# Editing an antibody Fv against a HAMP domain-containing protein from Methanospirillum

Target sequence, possibly a single domain of the protein: MNQEGDVNRLLGEVNSLAAHISEGRLFERLDISVYEGLDREIREEINALINAALLPYQFMAEKIRVISTGEIPDRIEEEFSGAFEDTRNNLNQCIDAINLLVSDGLLLTKAMEDGRLDIRTDAGRHQASSVQSSRALIVLLMR

Starting Fv: VH: QVQLQESGPGLVKPSETLSLTCTVSGSSLTDFGVHWVRQPPGKGLEGLGVIKRSGSPLYNSALMSRVTISKDNSKSQVSLKMSSLTAADTAVYYCARALEFSALDVWGQGTTVTVSS VL: DIQMTQSPSSLSASLGDRVTISCSASQGIIGLLNWYQQKPDGTVKLLIYYTSSLQSGVPSRFSGSGSGTDYTLTISSLQPEDIATYYCQQGSNARVTFGGGTKLEIK

The predicted pose of the binder on its target:
């Protein structure tokens, strides 16, 4: 295959992959198994670029999917940079806030079962919206 | 070329603390995490934990009460300490460099640790 | 921790055979599945990362596929140097876990 034919084949493969990605098919990569030398290296680097862009998104989307089922996922321990790190930190803050709200609810439920109405949530540990939910639970309990 | 080399005592006594060192050459410890993985004789690979590039450790659940992983970026060294050793801790211990999402792309040659009276 | 189940535990095949090794995760791992080769001398090297990406220097006869919880390593034409034990490993969280291994032997 001459260099122009090799480049045209690569271009066709990249265009096909890009179309699939735009349709939401995010797991496909360029096939490197039938190539060697520079043809393989170029495809490896393109796949690395795609991984760098898509894997952080897919990882965080999975955490959101777990939350949507009513489960609380583990915090993200993987390290990221730039905007991905900001997104990870924000998502971890959401997970932390959900855990605290559930913990406060369980504590209040146990206090009600044990006949203890003197237990209170620690409002200083919560984000603003969590604090409002904890206060509402305390007000309800006091009535 | 990034290379990892484990070092430490080959023979330790039960109830003592294992102390292993992984020396990293060819790259900076600020750029990647380093995992410790062990393999008991005739058994498979078992992850022990990681020291992330930030310096924060994370441990696999089964051993987290006995394992401490730390690093010294200026010496390019990662440390594994494991307390309260038993014969079950006899294994080959590896350190490995992590790419993103814990793909372990460079492994040390491993060091054999025998826990025996 | 995420449990990884690998099958078969051992496999005997002839030179030139197509060999397939399976790996299953206890939960979805979003394609963050890696494959390793451990030679009889204990040397471990990465073969495939993120399901299907071949590590530099790995022969093209190795390939990986899968999604969700189920993943496969394939050797298209078995060579004598492929005598080794193969491990899958999930990277969807930093507490990496490995499959039990598949010991590959040549008939």
């Amino acid at each position: 295959m001459n260099q122009e034919g090799d480049v045209n084949r690569l271009l066709g493969e990249v265009n096909s992959l890009a179309a699939h990605i735009s349709e939401g098919r995010l797991f496909e990569r360029l096939d490197i198994s039938v190539y060697e030398g520079l043809d393989r290296e170029i495809r490896e680097e393109i796949n690395a670029l795609i991984n760098a862009a898509l894997l952080p998104y897919q990882f965080m989307a999975e955490k959101i999917r777990v939350i949507s089922t009513g489960e609380i996922p583990d915090r993200i321990e993987e390290e990221f940079s730039g905007a991905f790190e900001d997104t990870r930190n924000n998502l971890n803050q959401c997970i932390d806030a959900i855990n605290l709200l559930v913990s406060d609810g369980l504590l209040l439920t146990k206090a009600m079962e044990d006949g203890r109405l003197d237990i209170r949530t620690d409002a200083g540990r919560h984000q603003a919206s969590s604090v409002q939910s904890s206060r509402a639970l305390i007000v309800l309990l006091m009535r | 070329q990034v290379q990892l080399q484990e070092s430490g005592p080959g023979l330790v006594k039960p109830s003592e603390t294992l102390s292993l060192t992984c020396t990293v050459s060819g790259s900076s410890l600020t750029d990647f995490g380093v995992h410790w993985v062990r393999q008991p004789p005739g058994k498979g690979l078992e992850g022990l934990g990681v020291i992330k590039r930030s310096g924060s450790p994370l441990y696999n659940s089964a051993l987290m009460s006995r394992v401490t992983i730390s690093k010294d970026n200026s010496k390019s060294q990662v440390s594994l300490k494991m307390s309260s050793l038993t014969a079950a801790d006899t294994a080959v211990y590896y350190c490995a460099r992590a790419l993103e999402f814990s793909a372990l792309d460079v492994w040390g040659q491993g060091t054999t640790v025998t826990v025996s009276s | 921790d995420i449990q990884m189940t690998q099958s078969p535990s051992s496999l005997s095949a002839s030179l030139g055979d197509r060999v397939t090794i399976s790996c299953s995760a206890s939960q979805g791992i979003i394609g963050l599945l890696n494959w390793y080769q451990q030679k009889p001398d204990g040397t471990v090297k990465l073969l495939i990362y993120y399901t299907s990406s071949l590590q530099s220097g790995v022969p093209s006869r190795f390939s990986g596929s899968g999604s969700g919880t189920d993943y496969t390593l394939t050797i298209s034409s078995l060579q004598p140097e492929d005598i080794a034990t193969y491990y899958c490993q999930q990277g969807s969280n930093a507490r990496v876990t490995f499959g039990g291994g598949t010991k590959l032997e040549i008939k």

The site on the target combined helices and loops. Its helical part included the nonpolar Leu55, Pro56 and Phe59, along with the polar or charged Arg40, Asn51, Gln58 and Glu62. One loop region supplied Phe27, Ile32 and Ser33, and another carried the acidic run of Glu77, Glu78 and Glu79, followed by Phe80 and Ser81.

Every structure and outcome described here was computed, not measured. Binder residues are marked VH or VL and numbered sequentially along each chain. Each round was compared with the parent sequence, the best design up to that point.

## Round 1: VL I30M and L32Y

Both edits fell in CDR-L1, where VL Ile30 lay against target Phe59 and Glu62, and VL Leu32 against target Leu55 and Phe59. The pair was predicted to be deleterious and was dropped.

The variant could not be placed on the target with confidence. A flexible methionine and a bulky tyrosine may have fitted the helix less well than the branched originals, but their effects could not be separated.

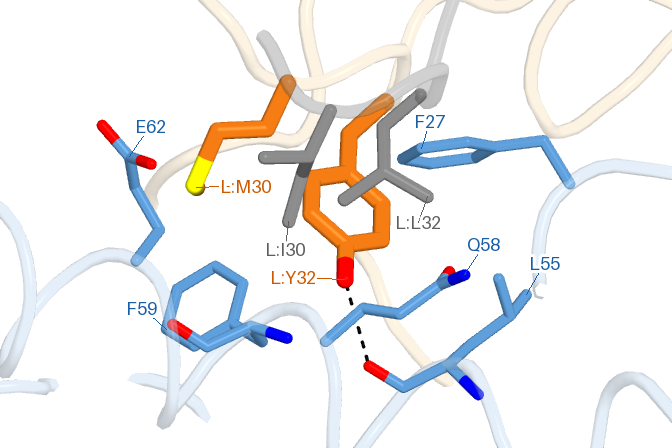
VL I30M and L32Y near target Leu55, Phe59 and Glu62, with old side chains in gray, new ones in orange and target residues in blue. The close-ups each come from a single predicted structure, whose polar contacts are dashed; the text counts only contacts that most of the models share.

## Round 2: VH K52R and R53K

These edits exchanged the neighboring basic residues of CDR-H2. VH Lys52 formed a salt bridge with target Glu77, hydrogen-bonded to its backbone and rested against Glu79. VH Arg53 engaged target Glu79 through packing, a salt bridge and a backbone hydrogen bond, and also hydrogen-bonded to Ser81. The variant ranked lower, so the parent sequence stayed.

No reliable binding arrangement emerged. Since net charge was unchanged, the result suggested that geometry mattered too: lysine ends in a compact ammonium group, whereas arginine reaches farther and donates hydrogen bonds from a flat guanidinium.

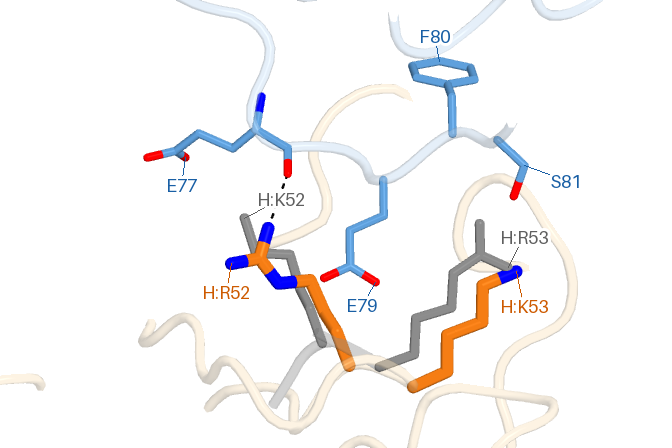
VH K52R and R53K beside target Glu77, Glu79, Phe80 and Ser81.

## Round 3: VH L58N and F101I

VH Leu58 in CDR-H2 leaned on target Glu77. VH Phe101 in CDR-H3 nestled among target Leu55, Pro56, Phe59, Glu78 and Phe80, bridging helix and loop. With both replaced, the design ranked far lower and was discarded.

Its position on the target was uncertain. Isoleucine probably could not fill the space of an aromatic ring, and asparagine offered less nonpolar surface than leucine. Either change could have contributed.

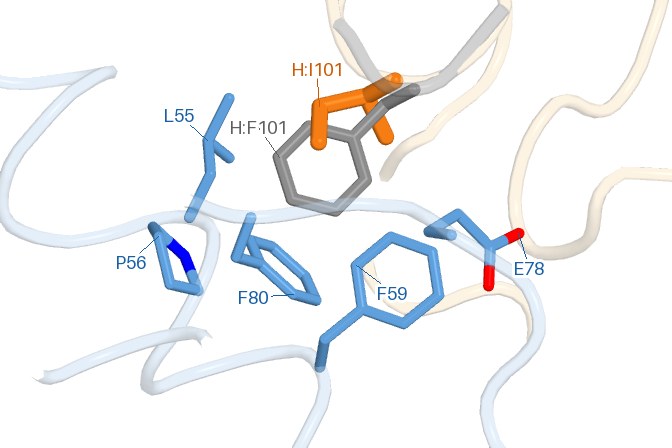
VH F101I among target Leu55, Pro56, Phe59, Glu78 and Phe80.

## Round 4: VH F101L and VL L54M

Here leucine replaced the bridging VH Phe101, while methionine replaced VL Leu54, a CDR-L2 residue touching target Ile32. The combination was predicted to be deleterious and was not kept.

Again the complex was too uncertain to assign contacts. Both variants lacking the phenylalanine had lost ground, consistent with a pocket that preferred a broad, flat ring, although each also carried another edit.

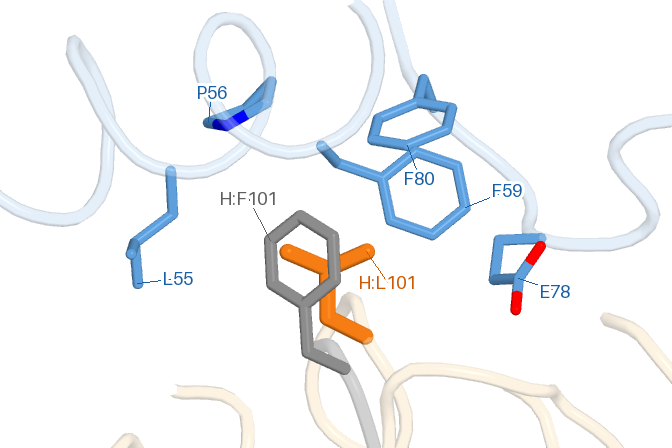
VH F101L with target Leu55, Pro56, Phe59, Glu78 and Phe80.

## Round 5: VH K52T and R53T

Threonines took the places of VH Lys52 and Arg53, the salt-bridge partners of target Glu77 and Glu79. This design ranked far below the parent sequence and was set aside.

It yielded no dependable model of the complex. Short, uncharged threonine cannot form salt bridges, and the drop exceeded that in round 2. A plausible reading was that the acidic loop favored both positive charge and the original placement of that charge.

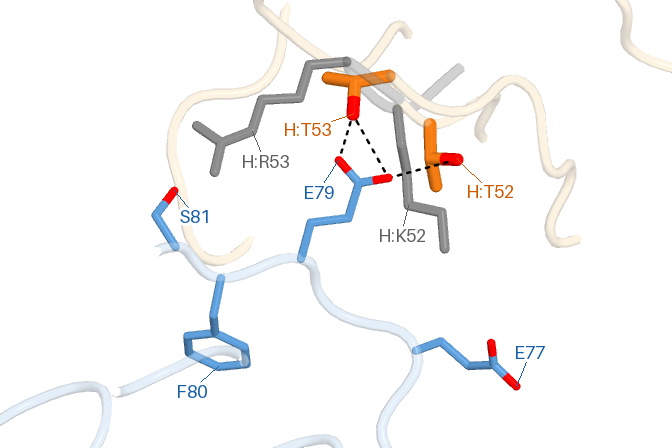
VH K52T and R53T next to target Glu77, Glu79, Phe80 and Ser81.

## Round 6: VH L99K

VH Leu99 in CDR-H3 had no persistent contact with the target. Its replacement by lysine was predicted to be neutral, and the parent sequence was retained.

The lysine found no steady partner either. Added positive charge apparently offered little without an acidic group within reach.

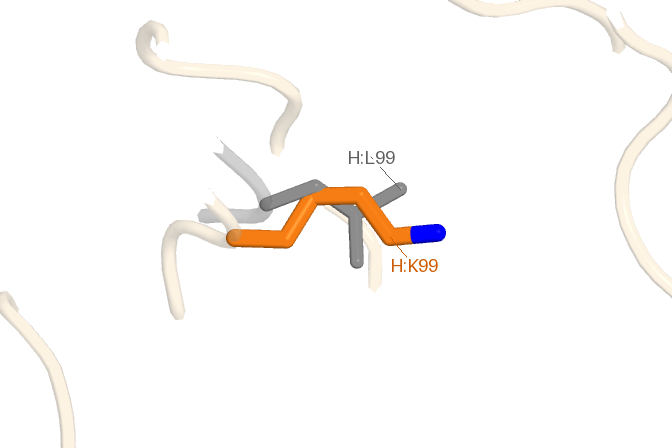
VH L99K, with no target residue close enough to be drawn.

## Round 7: VL S92Y

VL Ser92 in CDR-L3 only grazed target Phe59 and Glu78. With tyrosine in its place, the modelled interface improved greatly, and the variant became the parent sequence.

VL Tyr92 packed against target Phe59 and Glu62, and VL Ile30 gained a contact with target Gln58. The ring probably covered helix surface that serine was too small to reach. Tyrosine suits such a boundary between nonpolar and charged residues, because its ring can pack while its hydroxyl tolerates water.

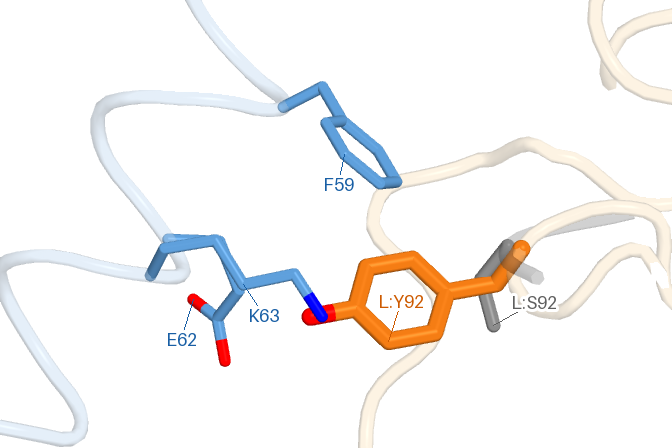
VL S92Y beside target Phe59, Glu62 and Lys63.

## Round 8: VH R53L and VL N93F

VH Arg53 held its network with target Glu79 and Ser81, whereas VL Asn93 in CDR-L3 merely brushed target Glu78. Making both hydrophobic was predicted to be strongly deleterious, and neither edit was carried forward.

No trustworthy placement was obtained. Leucine could not reproduce the salt bridge or side-chain hydrogen bonding of arginine, a likely cause in line with rounds 2 and 5. The phenylalanine might also have been a poor neighbor for the acidic loop.

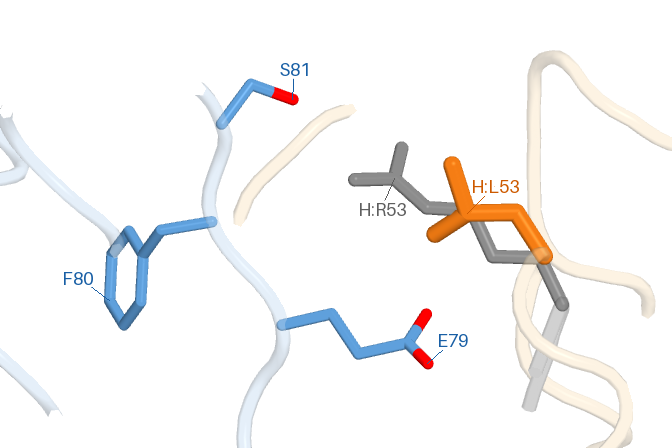
VH R53L near target Glu79, Phe80 and Ser81.

## Round 9: VL L54Q

Glutamine replaced VL Leu54, which rested on target Ile32. The design ranked about level with the parent sequence, which stayed in place.

VL Gln54 preserved that packing and added a hydrogen bond to target Arg40. The bond may only have repaid the cost of removing water from the polar groups. This tolerance also hinted, without proving it, that the loss in round 4 came from VH F101L.

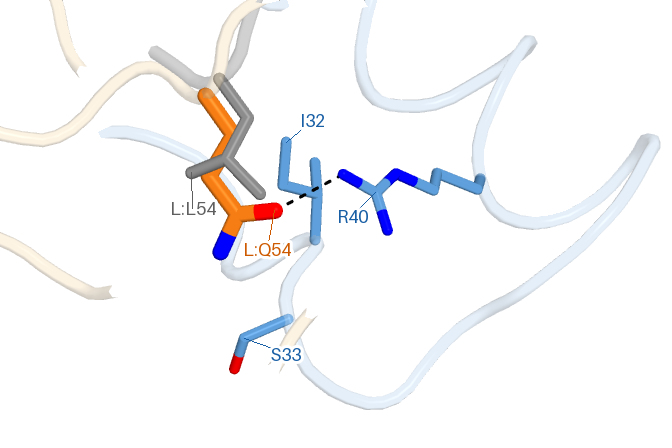
VL L54Q with target Ile32, Ser33 and Arg40.

## Round 10: VL Y50L

VL Tyr50 in CDR-L2 lay across target Asn51 and Leu55. When it became leucine, the modelled interface deteriorated, so tyrosine was kept.

VL Leu50 still touched both residues, but contacts disappeared elsewhere. VL Leu54 left target Ile32, framework VL Ser60 left target Ser33, and framework VL Val58 lost its backbone hydrogen bond to target Arg40. The larger ring seemed to have helped seat this whole edge of VL.

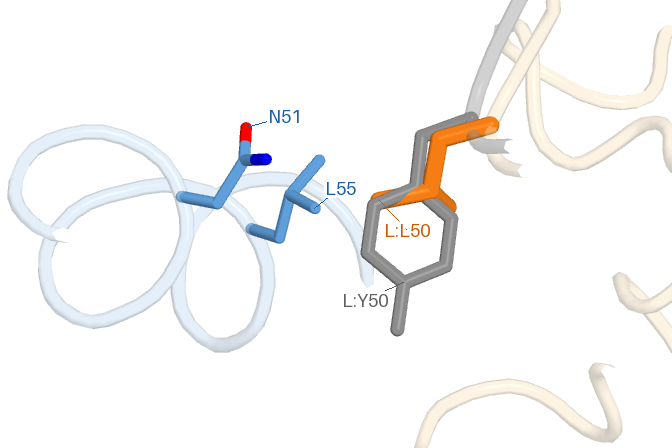
VL Y50L against target Asn51 and Leu55.

## Round 11: VH E100L and VL A94L

VH Glu100 in CDR-H3 had no stable target partner, and VL Ala94 in CDR-L3 made a backbone hydrogen bond to target Glu78. Changing both to leucine was predicted to be beneficial, and the pair entered the parent sequence.

VH Leu100 reached target Phe80, while VL Leu94 packed along target Glu77 and Glu78 in place of the earlier hydrogen bond. VL Ser53 gained a hydrogen bond to target Asn51, and VL Ile30 lost touch with target Gln58. Added nonpolar packing, including against glutamate methylene groups, may have helped, as may the removal of a negative charge near an acidic loop. Neither edit was tested alone.

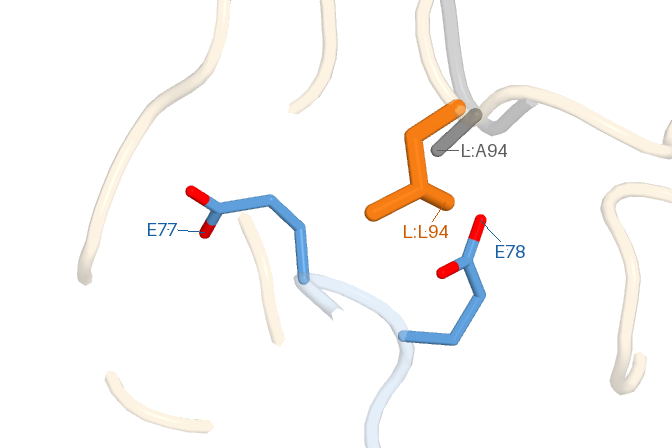
VL A94L alongside target Glu77 and Glu78.

## Round 12: VL I30L and G31I

In CDR-L1, VL Ile30 contacted target Phe59 and Glu62, while VL Gly31 made no lasting contact. Leucine and isoleucine at these respective positions left the ranking essentially unchanged and were not adopted.

VL Leu30 kept target Glu62 but traded Phe59 for Phe27, and VL Ile31 met target Phe27 and Leu55. One possibility was that a gain at one position masked a loss at the other.

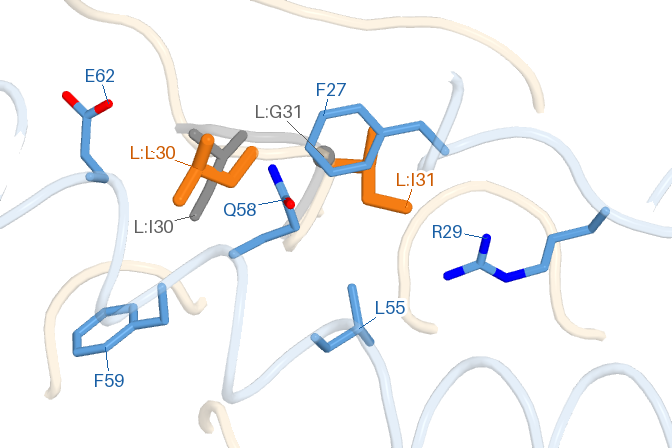
VL I30L and G31I near target Phe27, Leu55, Phe59 and Glu62.

## Round 13: VL G31I

This round changed only VL Gly31, which had no side chain to offer the target. The edit was predicted to be neutral, and the parent sequence stood.

VL Ile31 again packed against target Phe27 and Leu55, and VL Ile30 regained target Gln58. The contacts did not explain the lack of benefit. The result did argue against a masked gain in round 12, suggesting that VL I30L was also roughly neutral.

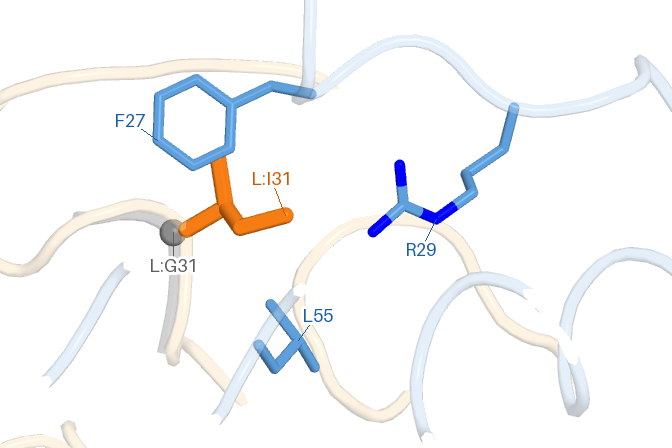
VL G31I beside target Phe27, Arg29 and Leu55.

## Round 14: VL N93S

VL Asn93 lay at the margin of target Glu78. With serine there, the design ranked about the same, and asparagine was retained.

VL Ser93 likewise barely reached the glutamate. Either small polar residue appeared acceptable at this peripheral position.

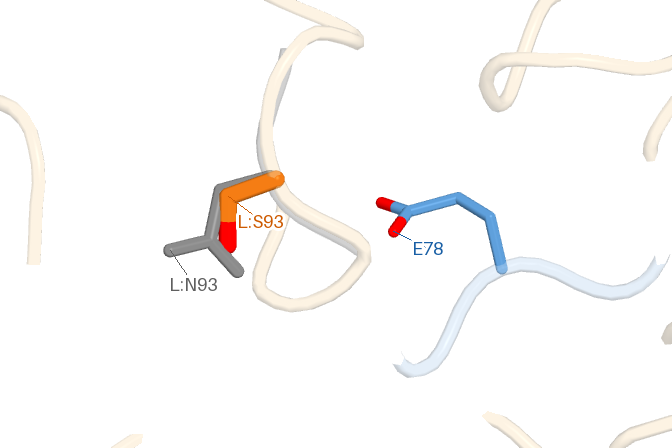
VL N93S near target Glu78.

## What the predictions favored

The best design came from round 11 and carried VL S92Y, VH E100L and VL A94L. It ranked far higher than the starting Fv, and its interface was predicted with confidence.

Final Fv: VH: QVQLQESGPGLVKPSETLSLTCTVSGSSLTDFGVHWVRQPPGKGLEGLGVIKRSGSPLYNSALMSRVTISKDNSKSQVSLKMSSLTAADTAVYYCARALLFSALDVWGQGTTVTVSS VL: DIQMTQSPSSLSASLGDRVTISCSASQGIIGLLNWYQQKPDGTVKLLIYYTSSLQSGVPSRFSGSGSGTDYTLTISSLQPEDIATYYCQQGYNLRVTFGGGTKLEIK

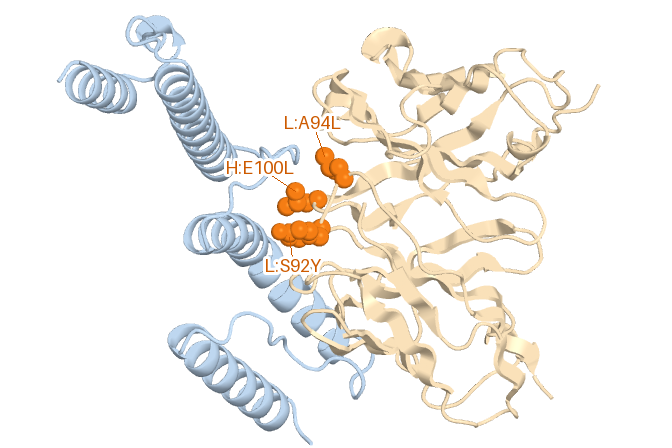
The final complex, with the target in pale blue, the binder in pale orange and side chains that differ from the start as orange spheres.

On the target's helical surface, the predictions favored aromatic side chains: VL Tyr92 against Phe59 and Glu62, VL Tyr50 against Asn51 and Leu55, and VH Phe101 between the helix and Phe80. The evidence for both tyrosines came from single edits, and that for the phenylalanine only from paired ones.

At the target's acidic loop, they favored VH Lys52 facing Glu77 and VH Arg53 facing Glu79, supported by hydrogen bonds from VH Ser54 to Glu79. Leucines at VH 100 and VL 94 were favored as a pair, adding packing around the same loop.

The changes to avoid were replacing those aromatics with aliphatic residues, swapping or neutralizing the basic pair, and combining VL I30M with L32Y. VH 99 and VL 31, 54 and 93 each tolerated a single substitution without predicted gain, even where it added contacts.